Scientist: The binder covers a surface of the transcriptional regulator NsrR from Exiguobacterium: a helix rich in basic residues, a neighboring strand, and a hydrophobic patch.

The target sequence is: MRITQYTDHTIRLLLYLGSNQEDFKKIEDIADHYIISSNHLRKVMRHLSSLRYTETRRGPLGGIRLRRRPHEINIGRLFREIEPLHLIEQIDSPLFPFSNINERWKSMFDQALDAFLKELDKYTLADLIDNPDELFTHLSLK

The starting minibinder, 85 residues long, is: SNAERRERILSIFRQLNAPERVVLLNHLFDILEENPGNDELLDLIEELMRELREEFGEEPEMAAIIDDFEEDYREHDRARRRRHQ

Backbone model:
Amino acid sequence: MRITQYTDHTIRLLLYLGSNQEDFKKIEDIADHYIISSNHLRKVMRHLSSLRYTETRRGPLGGIRLRRRPHEINIGRLFREIEPLHLIEQIDSPLFPFSNINERWKSMFDQALDAFLKELDKYTLADLIDNPDELFTHLSLK
Amino acid sequence: SNAERRERILSIFRQLNAPERVVLLNHLFDILEENPGNDELLDLIEELMRELREEFGEEPEMAAIIDDFEEDYREHDRARRRRHQ
Repeated sequence: MRITQYTDHTIRLLLYLGSNQEDFKKIEDIADHYIISSNHLRKVMRHLSSLRYTETRRGPLGGIRLRRRPHEINIGRLFREIEPLHLIEQIDSPLFPFSNINERWKSMFDQALDAFLKELDKYTLADLIDNPDELFTHLSLK
Repeated sequence: SNAERRERILSIFRQLNAPERVVLLNHLFDILEENPGNDELLDLIEELMRELREEFGEEPEMAAIIDDFEEDYREHDRARRRRHQ
């Protein structure tokens, strides 16, 4: 199963921050490390901070760091909180003449997603930090 | 229509909690970045940022996030002003 680019960037950001929880990290350094747009990571940063996973500090010694300990960050809960697709669909959805087909497809997809998220409920960020290579292999990230 | 879409976005935004509002604003900035001449969208973003600050601006972390959004807004607004000269 593949995950969205947004979710991938979120996990990578949290893994980076988990390697040294006390120091504030610069977004630019994280973006350079993963070869990702600073603009995209800034948007991830805003979202994570609004969810109180991270905190920010301004100034030359500032940046972003974890606000919670890695063992307190449940992966299944994190995925549920960072998956905003229903909001985007409400704004951008076209009117479909075959909405019944869309409802059936969404129901099947939602059931599979629920099973996937329930499996992730077994893990924390701490588990990912301990086995980072194994996670990236399973997520098949670009 | 643009008016119907604007009202739909406003209605949705007002029902959202703080993290969901941040996601919506991020998405609107993405759209603006792909369509930089969309003055109506830029005005909508400004209005939504004001509402976010009014409701959540006393929380220090939310204030910092809103300040970051405002920095993005000012870049786009400055570009708009140059186009109208």

Colleague: The binder's helices 2 and 4 meet the target's basic R42, K43 and R46, while helices 1 and 2 reach its patch of L87, I88 and I91. All structures and effects on binding here are computed, and none has been tested experimentally.

Scientist: Say the first trial puts R5L, L16Q, D30G and E33L into the binder. Gain, loss, or no real change?

Colleague: A predicted loss. D30 and E33 give up their salt bridges to the target's K43, and E33 its hydrogen bond to N39. L5 picks up the target's L95, but Q16 only grazes L87. Losing the acids may matter most, though no swap is isolated.

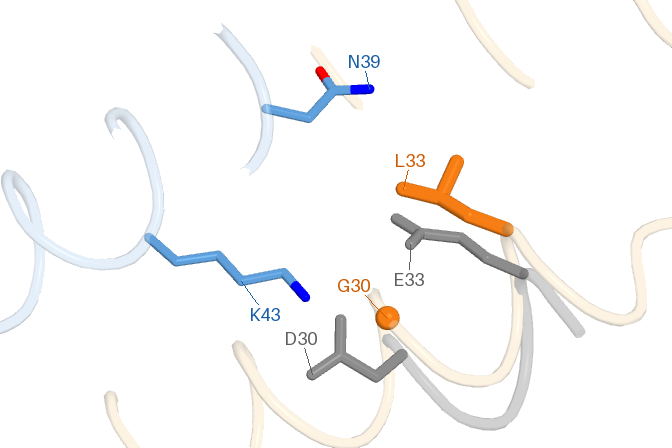
E33L and D30G near target N39 and K43, with old side chains gray, new ones orange and target residues blue. These views use one predicted model apiece and draw its polar contacts as dashes; a bond that most other predictions lack is treated as absent in the text.

Scientist: Does I65E leave binding intact?

Colleague: No, it severely impairs predicted binding. I65 rests against the target's R46, S49 and S50, and the variant finds no reliable placement. This snug site probably resists burying a charge.

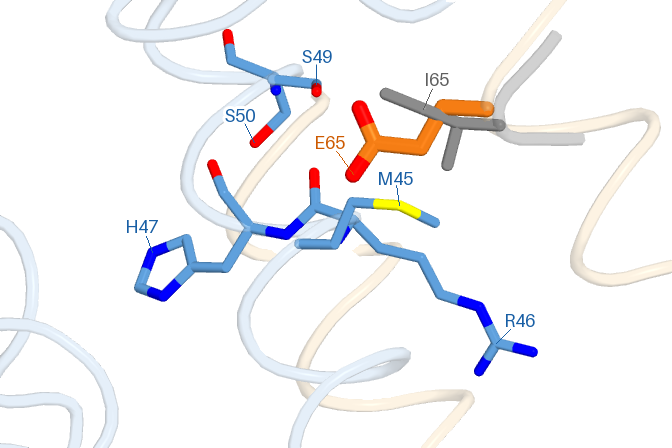
I65E, overlaid on the earlier pose, near target R46, S49 and S50.

Scientist: Might V23F, E61Q, F69L and E75A make it a weaker binder?

Colleague: Stronger, in fact, by prediction, so this becomes the baseline. The larger F23 keeps the target's H47, P84 and L87 and adds I88. Q61 hydrogen-bonds to the target's R67 and the backbone of S49 and T54, where E61 bonded to S49 and T56. L69 still meets target R46, and position 75 stays off the interface. The credit can't be divided.

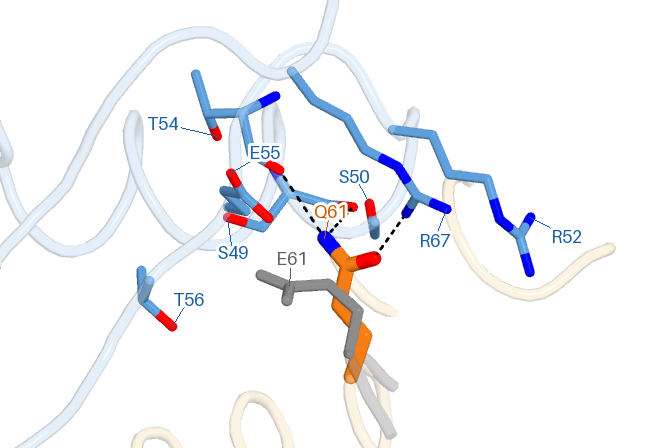
E61Q among target S49, T54, T56 and R67.

Scientist: Suppose we add P19H, D67Q and L69Y. Gain, loss, or neither?

Colleague: A large predicted loss. H19 keeps proline's contacts with the target's S50 and L51, Y69 stays on R46, and position 67 still skims R58. The harm may be indirect: binder D68 loses its salt bridges to target R42 and R46, and binder N26 its hydrogen bond to R46.

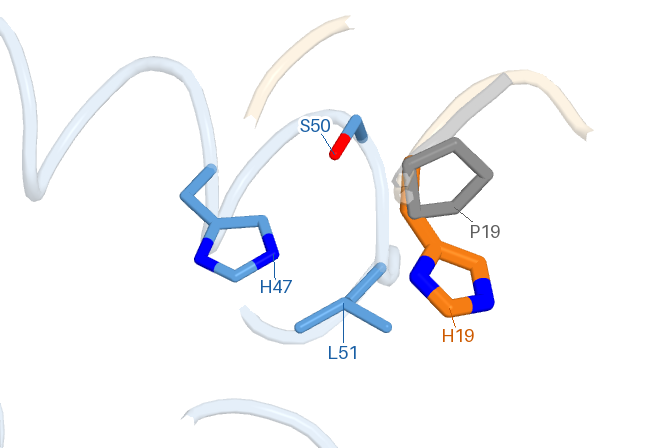
P19H beside target H47, S50 and L51.

Scientist: Does binding survive E20I, N26E and D72W?

Colleague: No, it is predicted to fall sharply, with no dependable complex. E20 hardly reached the target, but N26 hydrogen-bonded to its K43 backbone and R46, and D72 paired with R42 and R46. The swaps at 26 and 72 are the likelier causes.

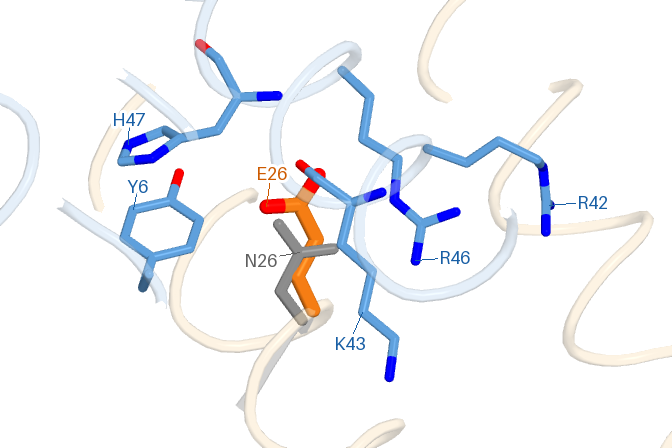
N26E, overlaid on the earlier pose, near target K43 and R46.

Scientist: Can you tell me if A64I weakens it?

Colleague: It strengthens modelled binding, and joins the baseline. Alanine made no lasting contact, whereas isoleucine reaches the target's T56 and R58, plausibly filling unused space by the strand.

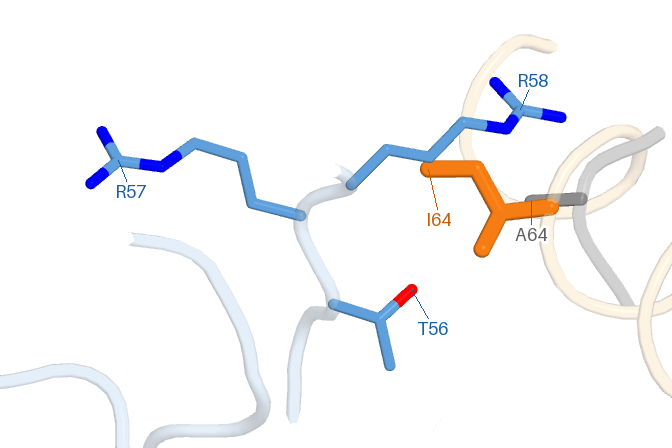
A64I beside target T56, R57 and R58.

Scientist: Say we engineer in P19N, F23V, I64Y and D72L. Better, worse, or level?

Colleague: Far worse in the prediction, with no trustworthy pose to inspect. The old residues covered the target's S50, H47 and T56, among others, and bridged to R42 and R46, so several supports change together.

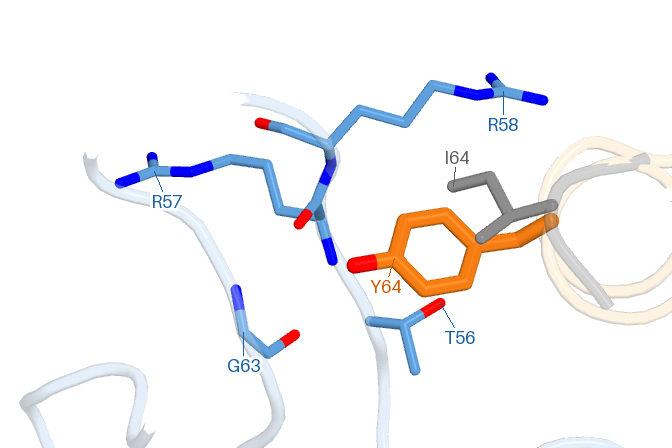
I64Y, overlaid on the earlier pose, near target T56 and R58.

Scientist: Do R8P, L16F, I64E and D68E leave binding intact?

Colleague: No, expected binding drops steeply, and the binder shifts. F16 retains the target's L87, but E64 only brushes T56 and R58, and E68 loses the bridges to R42 and R46 despite keeping its charge. Proline may also distort the binder's helix 1.

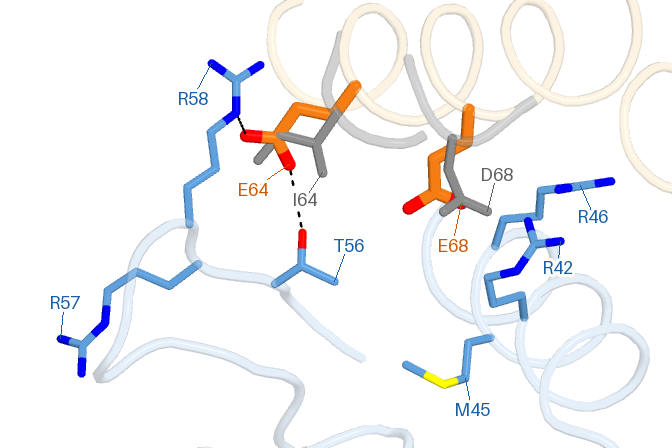
D68E and I64E near target R42, R46, T56 and R58.

Scientist: I wonder whether D72R makes a weaker binder.

Colleague: Yes, much weaker by prediction, with no settled pose. An acid that paired with the target's R42 and R46 becomes a positive charge, which presumably repels both.

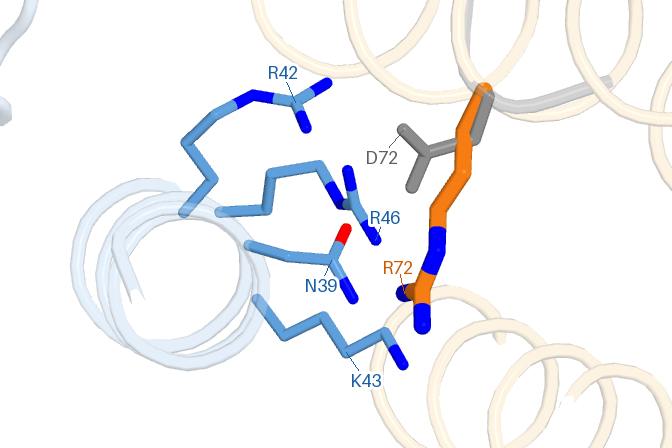
D72R, overlaid on the earlier pose, near target R42 and R46.

Scientist: Take L16A, E59D and I65V. Gain, loss, or no real change?

Colleague: A predicted gain, and all three enter the baseline. D59 forms a salt bridge with the target's R52, which E59 had been only grazing. The smaller V65 keeps target R46 but leaves S49 and S50, while binder M62 settles onto S50. A16 lets go of target L87, so that contact seems dispensable.

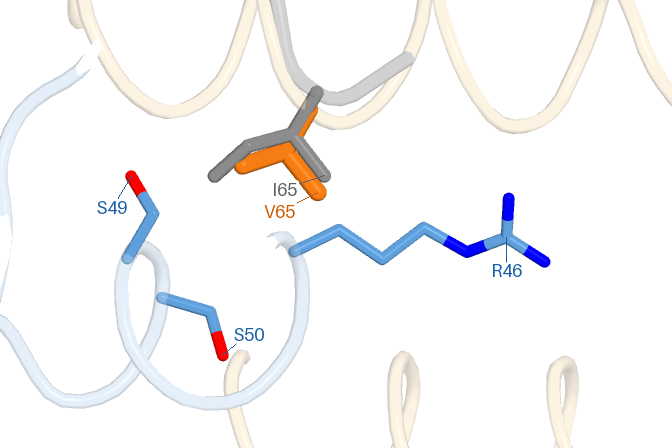
I65V beside target R46, S49 and S50.

Scientist: Does R8I preserve binding?

Colleague: Yes, predicted binding is essentially untouched, and the baseline keeps R8. Its hydrogen bond to the target's Q90 backbone gives way to glancing contacts with Q90 and P94, suggesting that the bond contributes little.

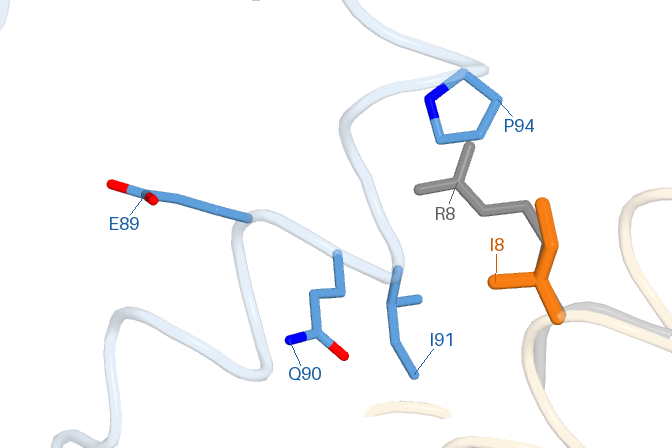
R8I near target Q90 and P94.

Scientist: Would V22Q, D67E and D72T weaken the binder?

Colleague: Yes, greatly, in a prediction that yields no convincing complex. V22 nestled against the target's R46, H47 and S50, D67 paired with R58, and D72 with R42 and R46. Burying a polar group at 22 or removing the charge at 72 could each explain it.

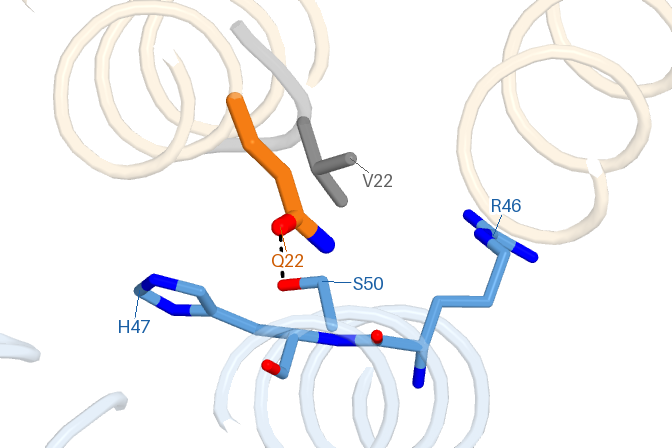
V22Q, with target R46, H47 and S50.

Scientist: Say we make Q61E. Which way does binding go?

Colleague: No real predicted change, so Q61 stays. Glutamine's hydrogen bonds to the target's S49 and T56 backbone are traded for salt bridges to R52 and R67, apparently an even exchange.

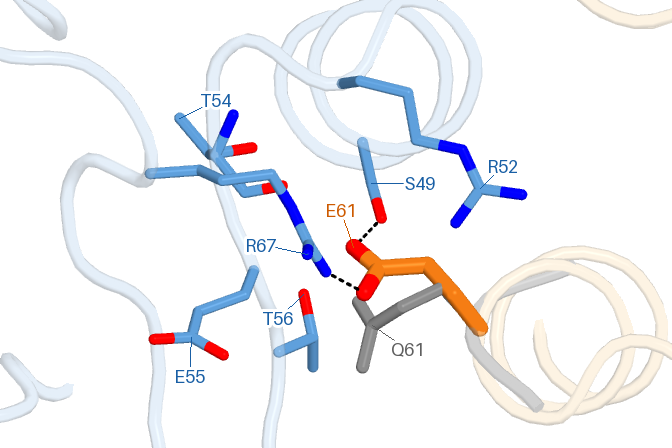
Q61E among target S49, R52, T56 and R67.

Scientist: Is binding intact after R8N, P19Q and N26Q?

Colleague: No, computed binding is badly impaired. The new residues keep most of the old contacts, although position 19 loses its backbone hydrogen bond to the target's H47. Binder V22 also leaves H47, and binder E33 loses target N39. These modest changes don't readily explain so large a drop.

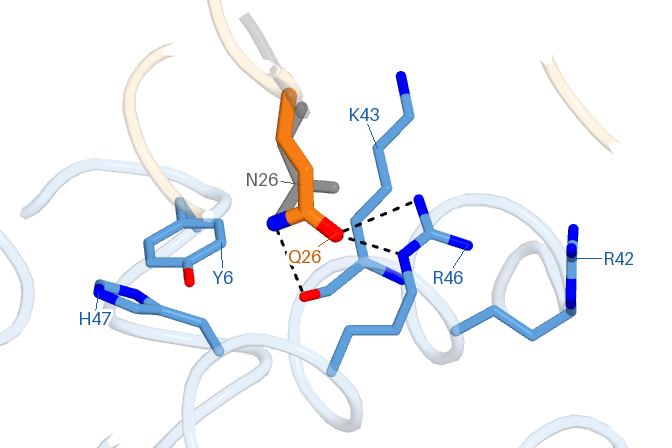
N26Q near target R42, K43, R46 and H47.

Scientist: Might L24M make it weaker?

Colleague: Not weaker, just equivalent by prediction, and the baseline stands. Methionine keeps the target's I91 but not L87, while binder H27 gains a hydrogen bond to target D92.

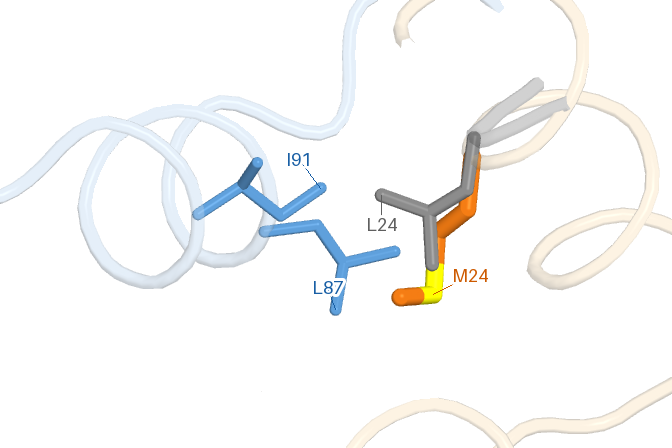
L24M beside target L87 and I91.

Scientist: Suppose a trial combines I12Y, N26Q and D59V. Gain, loss, or neither?

Colleague: A large predicted loss. I12 lay against the target's L87, Q90 and I91, where tyrosine makes little contact, perhaps being too bulky. V59 forfeits the bridge to target R52. Q26 keeps its hydrogen bonds, but binder V22 again leaves target H47, so the longer amide might nudge helix 2.

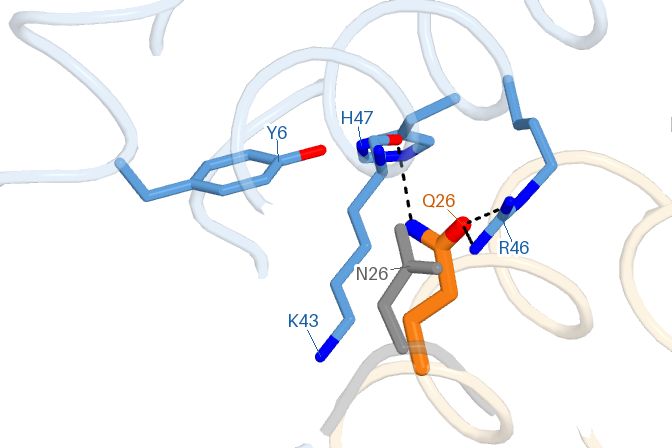
N26Q near target Y6, K43, R46 and H47.

Scientist: Does L24I leave binding intact?

Colleague: Yes, about the same in the prediction, so L24 stays. Like methionine, isoleucine holds the target's I91 and releases L87. This position seems to accept several hydrophobic shapes.

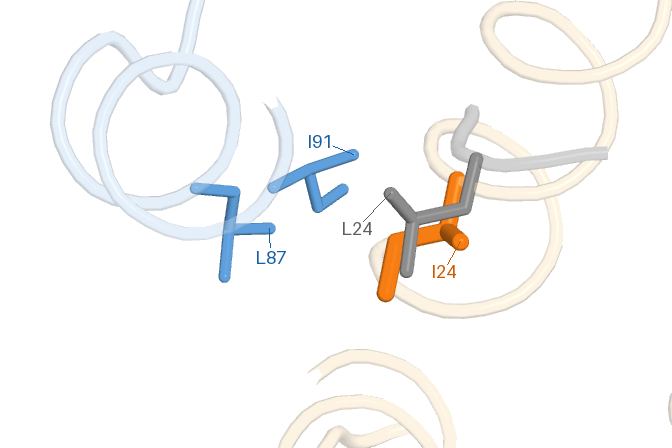
L24I beside target L87 and I91.

Scientist: Could you tell me whether R8Y, N26A, D59L and A63R weaken it?

Colleague: Yes, it is predicted to be far weaker. A26 loses the hydrogen bonds to the target's K43 and R46, and L59 the bridge to R52. Y8 leans on target Q90, R63 finds no steady partner, and binder Q61 loses its hold on target S49, E55 and T56. The lost polar contacts probably add up.

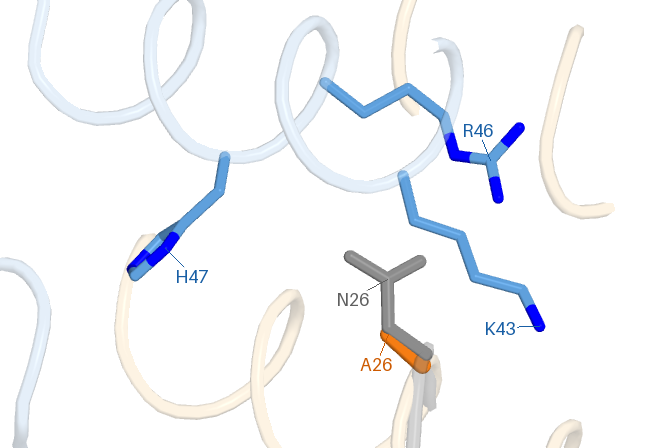
N26A near target K43, R46 and H47.

Scientist: Say we engineer in L69E. Gain, loss, or no real change?

Colleague: A large predicted loss, with no reliable pose. Leucine lay against the target's R46. An acid might seem a natural partner, but this position probably needs to cover the arginine with a nonpolar surface.

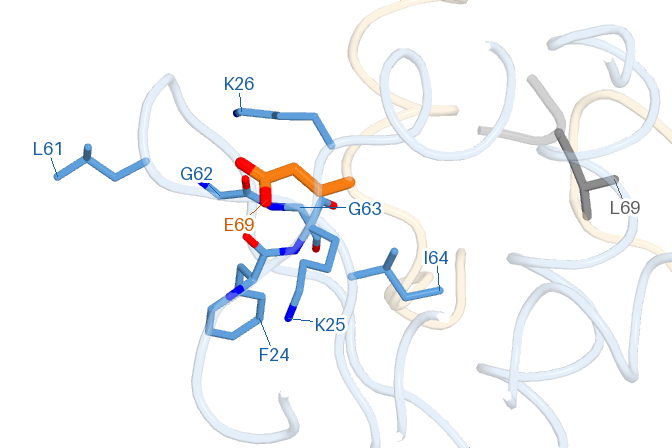
L69E, overlaid on the earlier pose, with target F24, K25, K26 and L61.

Scientist: Which design comes out best overall?

Colleague: The one carrying L16A, V23F, E59D, E61Q, A64I, I65V, F69L and E75A, predicted to bind far better than the start, with a confidently modelled interface.

Its sequence is: SNAERRERILSIFRQANAPERVFLLNHLFDILEENPGNDELLDLIEELMRELREEFGEDPQMAIVIDDLEEDYRAHDRARRRRHQ

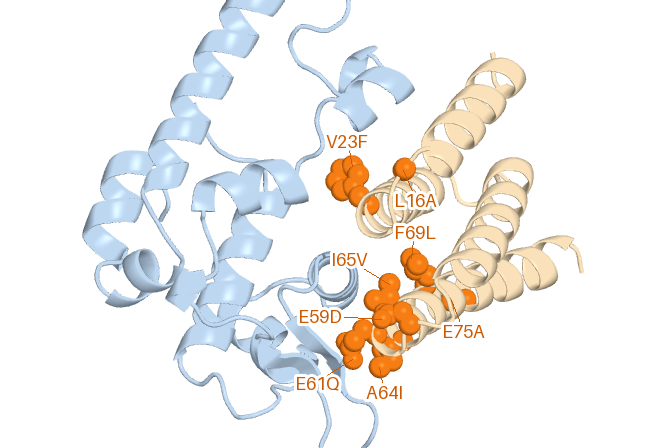
The final complex, with the target pale blue, the binder pale orange and changed side chains as orange spheres.

Scientist: So what does this target want from a binder?

Colleague: The predictions favor acids facing its basic residues: binder D68 and D72 at R42 and R46, D30 and E33 at K43, and D59 at R52. Alongside these they favor nonpolar binder residues, with V22, V65 and L69 around target R46, and I64 against T56 and R58. Binder I12, F23 and L24 cover the hydrophobic patch. P19 and N26 look worth keeping, though neither is ever swapped alone, while positions 8, 24 and 61 allow some variation.

The clearest things to avoid are a positive charge at binder position 72 and glutamate at 65 or 69. Even on this basic surface, the predictions favor keeping those two packing positions nonpolar.